# Minibinder design against a Kocuria alpha/beta fold hydrolase

The target is an alpha/beta fold hydrolase from Kocuria.

Target sequence: MGGSVRILDAGSGPVIVCCSGVASTLWDWLPVVERLRRDHRVIVYDRPGYAPGDRVSEQLPDLNAEADRFAAVLAACGVREPVTAVGHSFGGAVVEVAARVHPERIRHLVLLDASVPSAEGADPAHDDAATARRFRRFTLPLARSRAAGAVWRVVGPVVAGRLVPGRGRLMRTWPQLREDLASPNFLMGSLRELAGYVACMNRLRELAAHTPLDPELDVLVVAANGRLPRIGTTRWVRHVLARATYLSREAPVHTIVLPRSGHFVMVDHPSGSPR

Starting binder sequence: MLSIEIEGNELIINGIRIQLDDSEFSRRLIKKMFRHAKRVKDSIRDGEVREIRDEEENLDYYVSREGDLLIVRAYEDGELVSLYQENVDDDDDD

Backbone model:
């Protein structure tokens, strides 16, 4: 297991741990941390490959390893009590796995617009081994090129900043976020996780079939229903709702669909007045 | 059981604060969904659906009981814009 984990640990009281999705670092959580630390101890950490200077693995993501990292972060912070685990997007899949394989560590599970396996079962067109070979052979060498890294350092923060509403403002407040987004490993880590996404969803479906949630776990599922007015439910929202129904058979679940909300719900709005 | 509150522009779920978008619409809608759920929770039966019309906001709320789930659906012009659901525990005698 070598290597360090970048962690933000702020506030005091009941512990909340935040787990980021694809193409996100702990700085995206700062609006949430600033509000929650008044009443809670808030811990946010970077998943593998996203902190500046991190090496990016040649192997595609493994949700069990990610869940073990979650538990290791708790141990490193000296947290012994069960926590509230908050996962955004792909981080939602990570904390769901953590709740299934480390049930003693989590009392409340919060899934913020989380990545979920299809209710219809495994995608029959998907081949995990072929995807891993394509990643190692083509995607990774391209992403590691010095030319690609140099280009990304210049255009990456602009591109990554514009993909997430509100992130540009956050970058101005916290220059460290811009530095993270400019890092070549941010691009490489993002591509690695996108490549492994379907395989991870298949593994989560398989795990859930025989490793139930603790029936005393409290679960909150939050889905974001787009930022434009009067947009009906998307395919993504329908998948999230189907997952909430699945989970409700195992543990108590509250579900809310946020109207007019973007996918990065923890970044989406600055507090207070316009700037 | 999770506590759910709205304070200013923030949705507070078991102490976790999630900032809603700038729209007063979202705040009012979510607050009304919680109120409708709370009002009917103890009386609604499995398979029952209660419709609540909000003429001011031009919204239709449907509160239903589907097995162990209490579901509030909010529609605007026939399109689902928001949803809240929770588990309902009928069988526990405390």
């Amino acid at each position: 297991m070598g290597g360090s984990v970048r962690i933000l640990d702020a506030g005091s009281g009941p512990v909340i741990v935040c787990c980021s999705g694809v193409a996100s670092t702990l700085w995206d959580w700062l609006p949430v941390v600033e509000r929650l630390r008044r009443d809670h101890r808030v811990i946010v950490y970077d998943r593998p490959g996203y902190a500046p200077g991190d090496r990016v693995s040649e192997q595609l993501p493994d949700l069990n390893a990610e869940a073990d990292r979650f538990a290791a972060v708790l141990a490193a912070c000296g947290v012994r009590e069960p926590v509230t685990a908050v996962g955004h997007s792909f981080g939602g899949a990570v904390v769901e796995v953590a709740a299934r394989v480390h049930p003693e560590r989590i009392r409340h599970l919060v899934l913020l617009d989380a990545s979920v396996p299809s209710a219809e079962g495994a995608d029959p067109a998907h081949d995990d081994a072929a995807t891993a070979r394509r990643f190692r052979r083509f995607t990774l060498p391209l992403a590691r090129s010095r030319a690609a890294g140099a280009v990304w350092r210049v255009v990456g923060p602009v591109v990554a900043g514009r993909l997430v509403p509100g992130r540009g403002r956050l970058m101005r407040t916290w220059p460290q976020l811009r530095e993270d987004l400019a890092s070549p490993n941010f691009l490489m880590g993002s591509l690695r996780e996108l490549a492994g996404y379907v395989a991870c969803m298949n593994r989560l479906r398989e795990l859930a079939a025989h490793t139930p949630l603790d029936p005393e776990l409290d679960v909150l599922v939050v889905a974001a229903n787009g930022r434009l007015p009067r947009i009906g439910t998307t395919r993504w929202v329908r998948h999230v709702l189907a997952r909430a129904t699945y989970l409700s058979r195992e543990a108590p679940v509250h579900t809310i669909v946020l109207p007019r909300s973007g996918h990065f719900v923890m970044v989406d709005h600055p507090s207070g007045s316009p700037r | 059981m999770l506590s759910i509150e709205i304070e200013g522009n923030e949705l507070i779920i078991n102490g976790i604060r999630i900032q809603l978008d700038d729209s007063e619409f979202s705040r009012r809608l979510i607050k009304k969904m919680f109120r409708h759920a709370k009002r009917v929770k103890d009386s609604i039966r499995d398979g029952e659906v209660r419709e609540i019309r909000d003429e001011e906001e031009n919204l239709d709320y449907y509160v239903s009981r589907e097995g162990d789930l209490l579901i509030v659906r909010a529609y605007e012009d026939g399109e689902l814009v928001s949803l809240y659901q929770e588990n309902v525990d009928d069988d526990d005698d405390d």

All structures and binding outcomes here are computed predictions, and none has been measured experimentally.

Round 1. Mutating the binder's isoleucine 16 to glycine, isoleucine 30 to tyrosine and glutamate 76 to aspartate gives a predicted loss against the starting design, which remains the baseline. In that design, binder Ile16 rests against target Ile16, Leu36 and Thr84, Ile30 meets target Pro259, and Glu76 grazes target Arg230 and Arg260. The variant cannot be placed reliably on the target, so its contacts are unknown. Glycine removes a hydrophobic side chain and tyrosine may crowd the proline, but the effects of the three mutations cannot be separated.

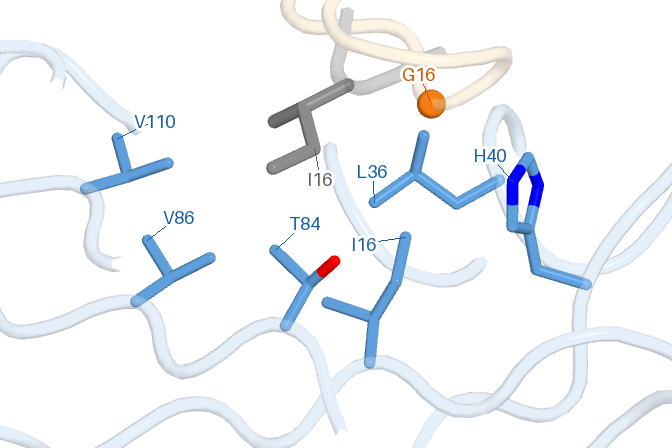
Isoleucine 16 to glycine beside target Ile16, Leu36 and Thr84, with the old residue in gray, the new one in orange and target residues in blue. Here and below, any dashes link polar atoms that lie close in one sampled model; the text follows the consensus of the predictions, so the two can differ.

Round 2. With leucine 83 to lysine and tyrosine 84 to glutamine, the binder underperforms the baseline in silico by a wide margin, and neither mutation is kept. Both sit on the binder's last strand, which pairs with a target strand. Leu83 packs against target Leu241 and Val257 and shares a backbone hydrogen bond with the latter, while Tyr84 lies against target His254 and Ile256. No dependable binding mode emerges for the variant. Placing a charge among hydrophobic residues while removing the neighboring aromatic ring plausibly undermines the pairing.

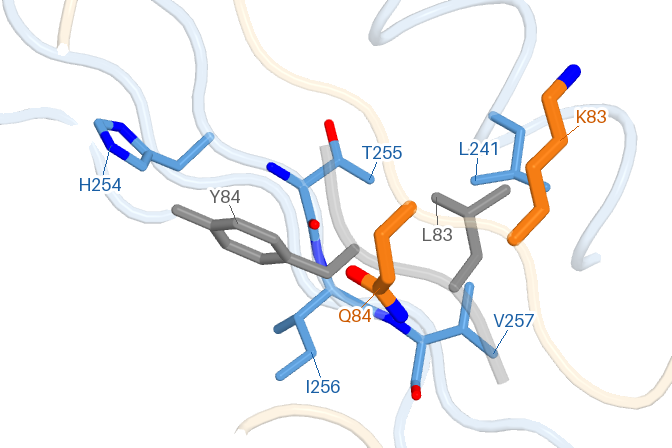
Leucine 83 to lysine and tyrosine 84 to glutamine, overlaid on the baseline pose near target Leu241, His254, Ile256 and Val257.

Round 3. Glutamate 10 to methionine and serine 23 to phenylalanine together produce a predicted loss, so the baseline stands. Binder Glu10, on the second strand, forms a salt bridge with target Arg35, and Ser23, on the helix, only skims target Arg260. The variant's position on the target is uncertain. Methionine cannot supply the charge pair and phenylalanine adds bulk at a polar margin, and either could be responsible.

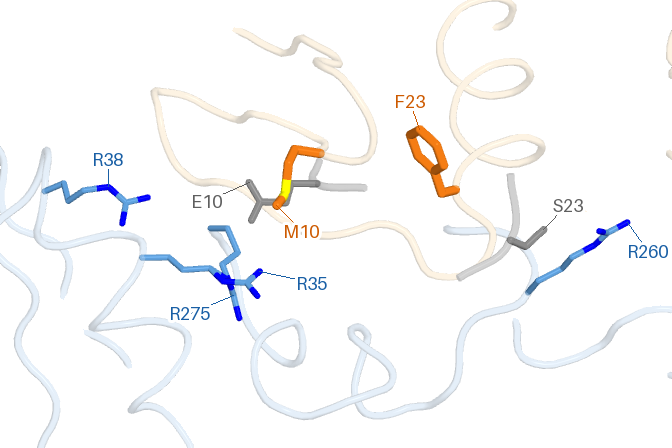
Glutamate 10 to methionine and serine 23 to phenylalanine, with target Arg35, Arg38, Arg260 and Arg275.

Round 4. Changing glutamate 76 to tyrosine and glutamate 79 to histidine brings a large predicted loss, and the pair is discarded. These binder residues lie on the last two strands, with Glu76 just reaching target Arg230 and Arg260 and Glu79 just reaching target Gly232. The variant yields no trustworthy complex. Such marginal contacts do not explain so large a loss, although removing negative charge near the arginines may contribute.

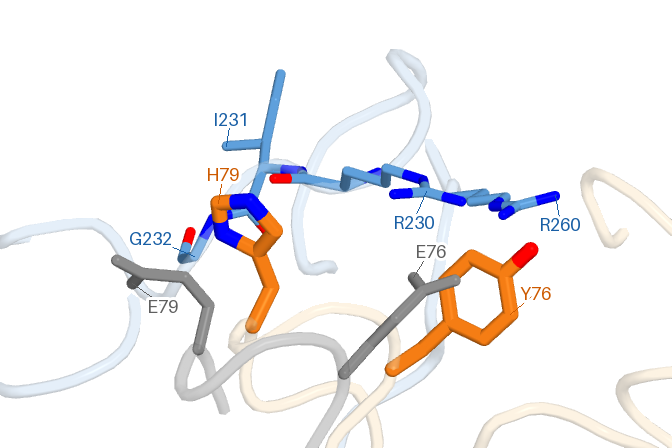
Glutamate 76 to tyrosine and glutamate 79 to histidine, superimposed on the baseline pose near target Arg230, Gly232 and Arg260.

Round 5. A binder carrying leucine 11 to glutamate and aspartate 21 to serine underperforms heavily in silico, leaving the baseline unchanged. Leu11, on the second strand, packs against target Ile256, while Asp21, in a loop, brushes target Pro259 and Arg260. The prediction is too uncertain to show new contacts. A carboxylate facing a hydrophobic side chain is the likelier cause, since burying it means shedding water, but the serine is not ruled out.

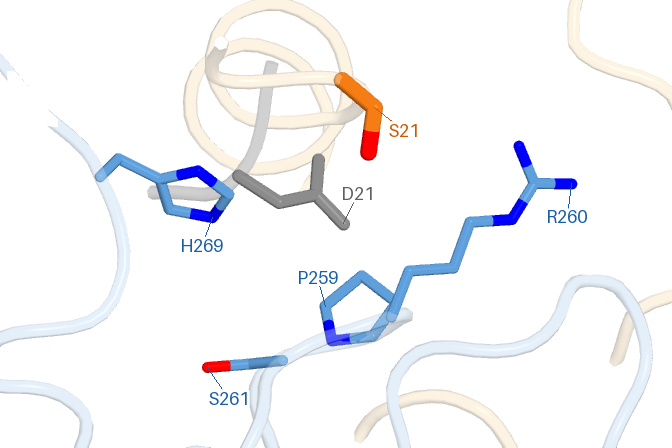
Aspartate 21 to serine, laid over the baseline pose beside target Pro259, Arg260, Ser261 and His269.

Round 6. Glutamate 76 to lysine performs about level with the baseline in silico and is not adopted. The glutamate's faint contacts with target Arg230 and Arg260 disappear, and the lysine finds no lasting partner. That even a charge reversal is tolerated suggests this binder position contributes little.

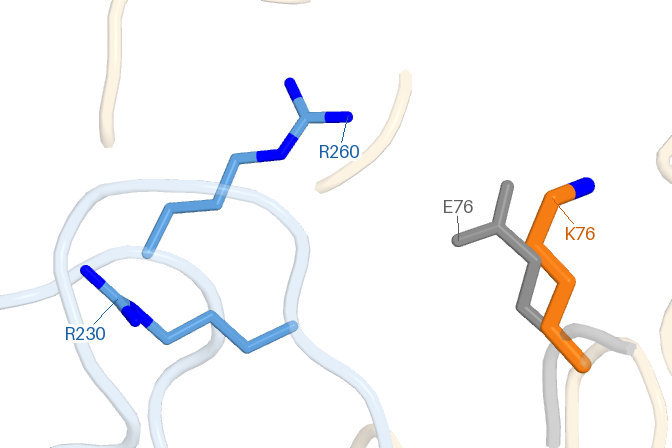
Glutamate 76 to lysine near target Arg230 and Arg260.

Round 7. The prediction is essentially unchanged by glutamate 76 to glutamine, so the baseline keeps Glu76. The glutamine loses touch with target Arg230 and only grazes target Arg260. Together with round 6, this suggests that losing the charge at position 76 is not enough to explain round 4, which points instead to the tyrosine, the histidine or their combination.

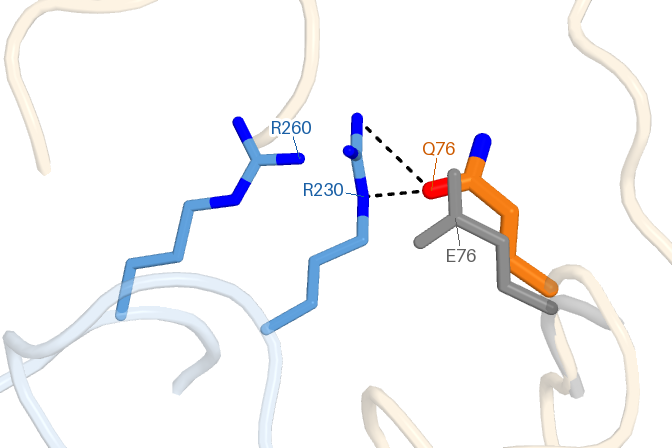
Glutamate 76 to glutamine near target Arg230 and Arg260.

Round 8. Aspartate 21 to glutamate gives a predicted gain and sets a new baseline. Where the aspartate only brushes target Pro259 and Arg260, the glutamate forms a salt bridge with target Arg227. It also hydrogen bonds to the target's His269 and Gly262 backbone, and packs against target Ser261 and His269. The charge is the same, so the benefit probably comes from reach: an extra methylene carries the carboxylate to polar partners. Elsewhere, binder Asp22 gains a salt bridge with target Arg260 and the Met1 backbone bonds to target Asp218, while binder Ile16 and Arg17 lose contact with target Thr84 and Leu36, respectively.

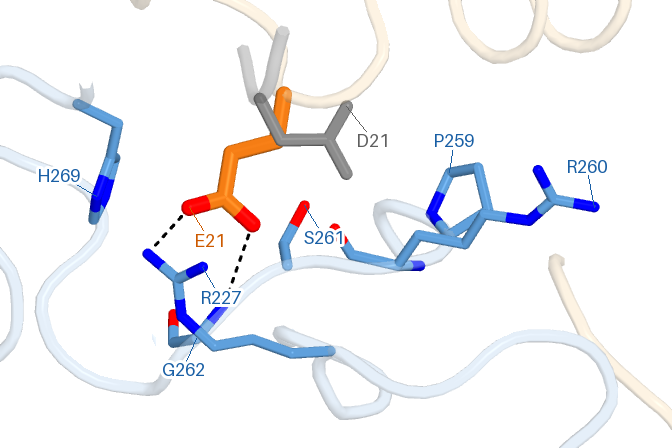
Aspartate 21 to glutamate among target Arg227, Ser261, Gly262 and His269.

Round 9. The combination of leucine 2 to phenylalanine, serine 23 to alanine and leucine 83 to glutamine outperforms the baseline in silico, and all three are carried forward. Near the binder's amino terminus, Leu2 touches target His108, Asp218, Val219 and Leu220, whereas Phe2 settles on Leu220. Position 23 has no consistent target contact before or after. Gln83 preserves the packing against target Leu241 and Val257 and the backbone bond, so leucine is not essential there. Binder Gln19 and Ser26 gain packing against target His269 and Pro259, respectively, and Gln85 loses a hydrogen bond to target Thr255. These contacts do not clearly explain the gain, and no single mutation can claim it.

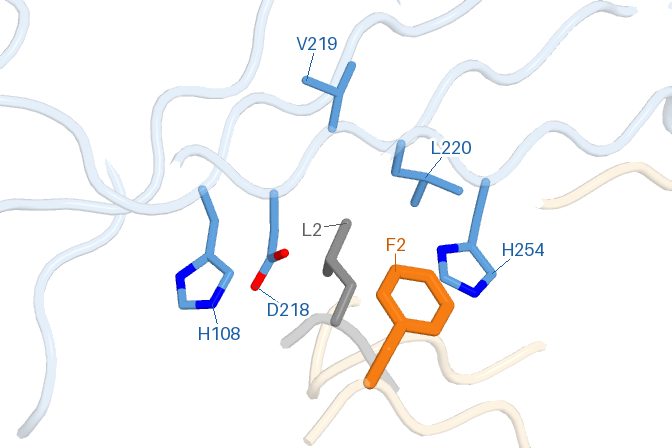
Leucine 2 to phenylalanine beside target His108, Asp218, Val219 and Leu220.

Round 10. A predicted loss follows from serine 82 to alanine, and the serine stays. On the binder's last strand, Ser82 hydrogen bonds to the backbone of target Val257 and packs against target Pro259. The variant is modelled in a different pose, with Ala82 against target Ala10. Alanine lacks only the hydroxyl, which suggests that this group helps hold the paired strands in place.

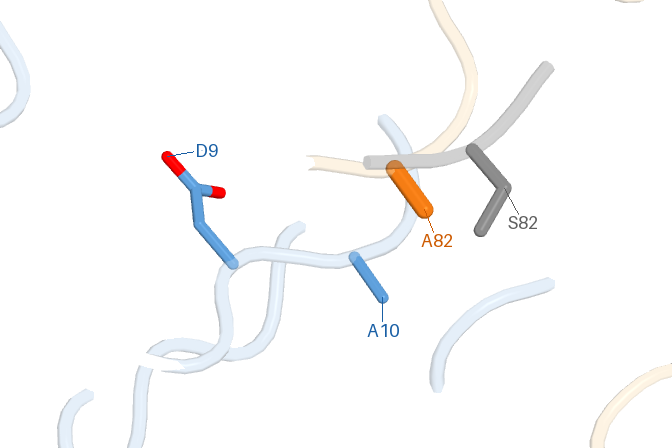
Serine 82 to alanine near target Asp9 and Ala10, with the earlier binder laid onto the new pose.

Round 11. Phenylalanine 2 to isoleucine underperforms in silico, so the baseline retains Phe2. The isoleucine leaves target Leu220 for target Asp218, Val219 and His254, and binder Gln19 loses its packing and hydrogen bond with target His269. Touching more residues does not help here. Leucine and phenylalanine both reach Leu220, so the beta-branched isoleucine may be poorly shaped for that surface.

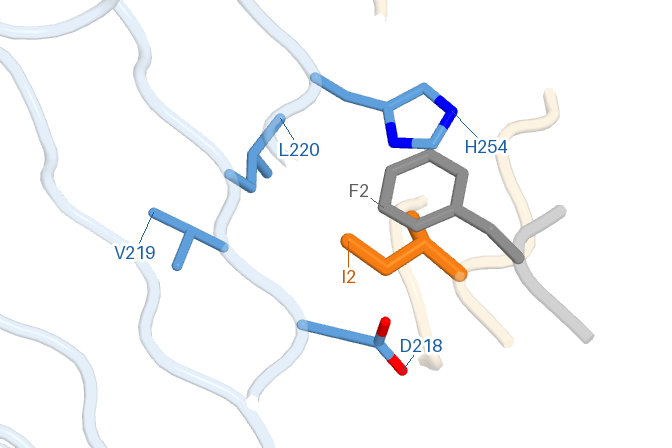
Phenylalanine 2 to isoleucine with target Asp218, Val219, Leu220 and His254.

Round 12. Mutating glutamine 19 to proline and valine 81 to alanine yields a predicted gain, and both join the baseline. Gln19, on the binder's third strand, packs against target Asp268 and His269 and bonds to the latter's backbone. Pro19 lies against target Arg35 and Met266 instead. Binder position 81 keeps its backbone hydrogen bond to target Asn225, while the salt bridge from Glu10 to target Arg35 drops out. Proline may stiffen the approach to the binder's Glu21 loop, but its effect is not isolated from that of the alanine.

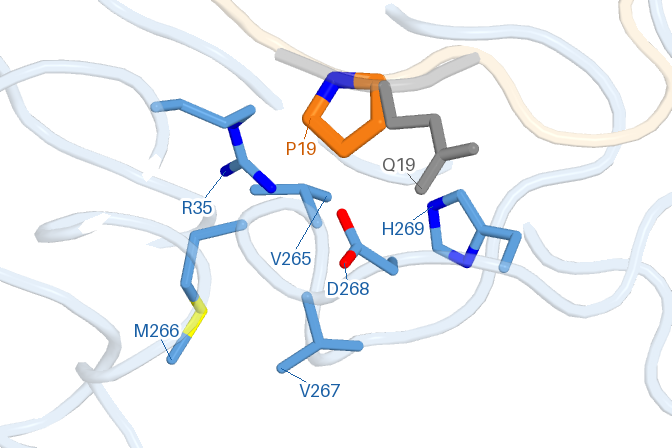
Glutamine 19 to proline near target Arg35, Met266, Asp268 and His269.

Round 13. With isoleucine 30 to leucine and methionine 33 to leucine, the design outperforms the baseline in silico and replaces it. Both mutations are in the binder's helix. Ile30 meets target Ile256 and Pro259, whereas Leu30 keeps only Pro259, and position 33 gives up a glancing contact with Ile256. Binder Phe34 now packs against Ile256, while binder Phe25 and Ser26 come away from Pro259. The helix may be seated more comfortably, though the contacts alone do not account for the gain.

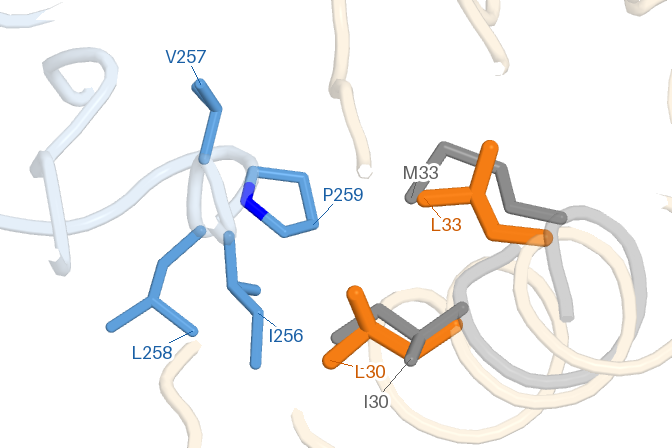
Isoleucine 30 to leucine and methionine 33 to leucine, by the target strand from Ile256 to Pro259.

Round 14. Arginine 39 to glutamate with asparagine 87 to phenylalanine results in a predicted loss, and both are dropped. Position 39, in the binder's helix, makes no persistent target contact in either form. Asn87, at the end of the last strand, hydrogen bonds to the backbones of target Ser248 and Val253 and packs against target Pro252, whereas Phe87 scarcely reaches Val253. Binder Leu69 also loses contact with target Thr245. The missing amide is the most direct explanation, although the charge reversal could affect the binder itself.

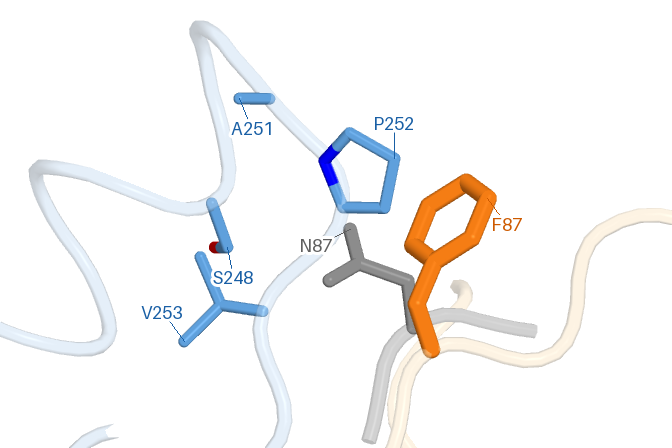
Asparagine 87 to phenylalanine beside target Ser248, Pro252 and Val253.

The best design overall comes from round 13. It far outperforms the starting design in silico, and its interface is predicted with confidence. It carries Phe2, Pro19, Glu21, Ala23, Leu30, Leu33, Ala81 and Gln83.

Final binder sequence: MFSIEIEGNELIINGIRIPLEDAEFSRRLLKKLFRHAKRVKDSIRDGEVREIRDEEENLDYYVSREGDLLIVRAYEDGELASQYQENVDDDDDD

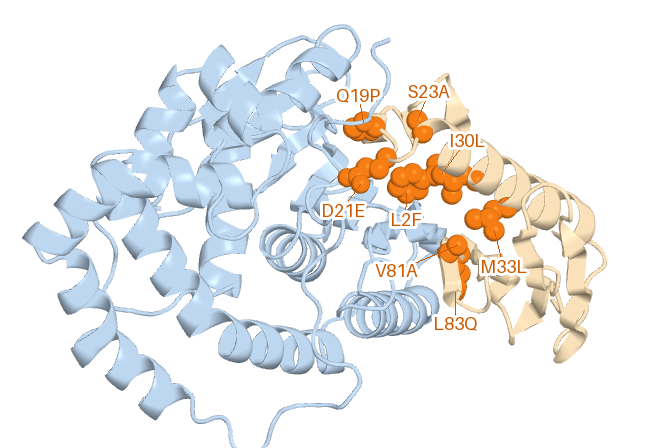
The whole final complex, with the target in pale blue, the binder in pale orange and side chains that differ from the start as orange spheres.

The predictions favor a binder whose last strand pairs with the target strand around Thr255 and Val257, through the backbones of binder positions 83 and 85. Small polar side chains that bond to the target backbone flank this pairing: a serine at 82 and, less cleanly tested, an asparagine at 87. Alongside, binder Ile4, Leu11, Ile13, Phe34 and Tyr84 cover target Ile256 with hydrophobic surface, and Leu30 meets target Pro259. At binder position 2, phenylalanine is favored over isoleucine near target Leu220. At position 21, the preference is for an acid long enough to reach target Arg227 and His269, and proline is compatible at nearby position 19.

The predictions disfavor removing the hydroxyl at binder position 82. On the weaker evidence of combined mutations, they also argue against a charge at 11 or 83, glycine at 16, loss of the ring at 84 and an aromatic residue at 87. There is more freedom at position 76, which tolerates lysine or glutamine, and position 83 accepts a neutral glutamine as well as leucine.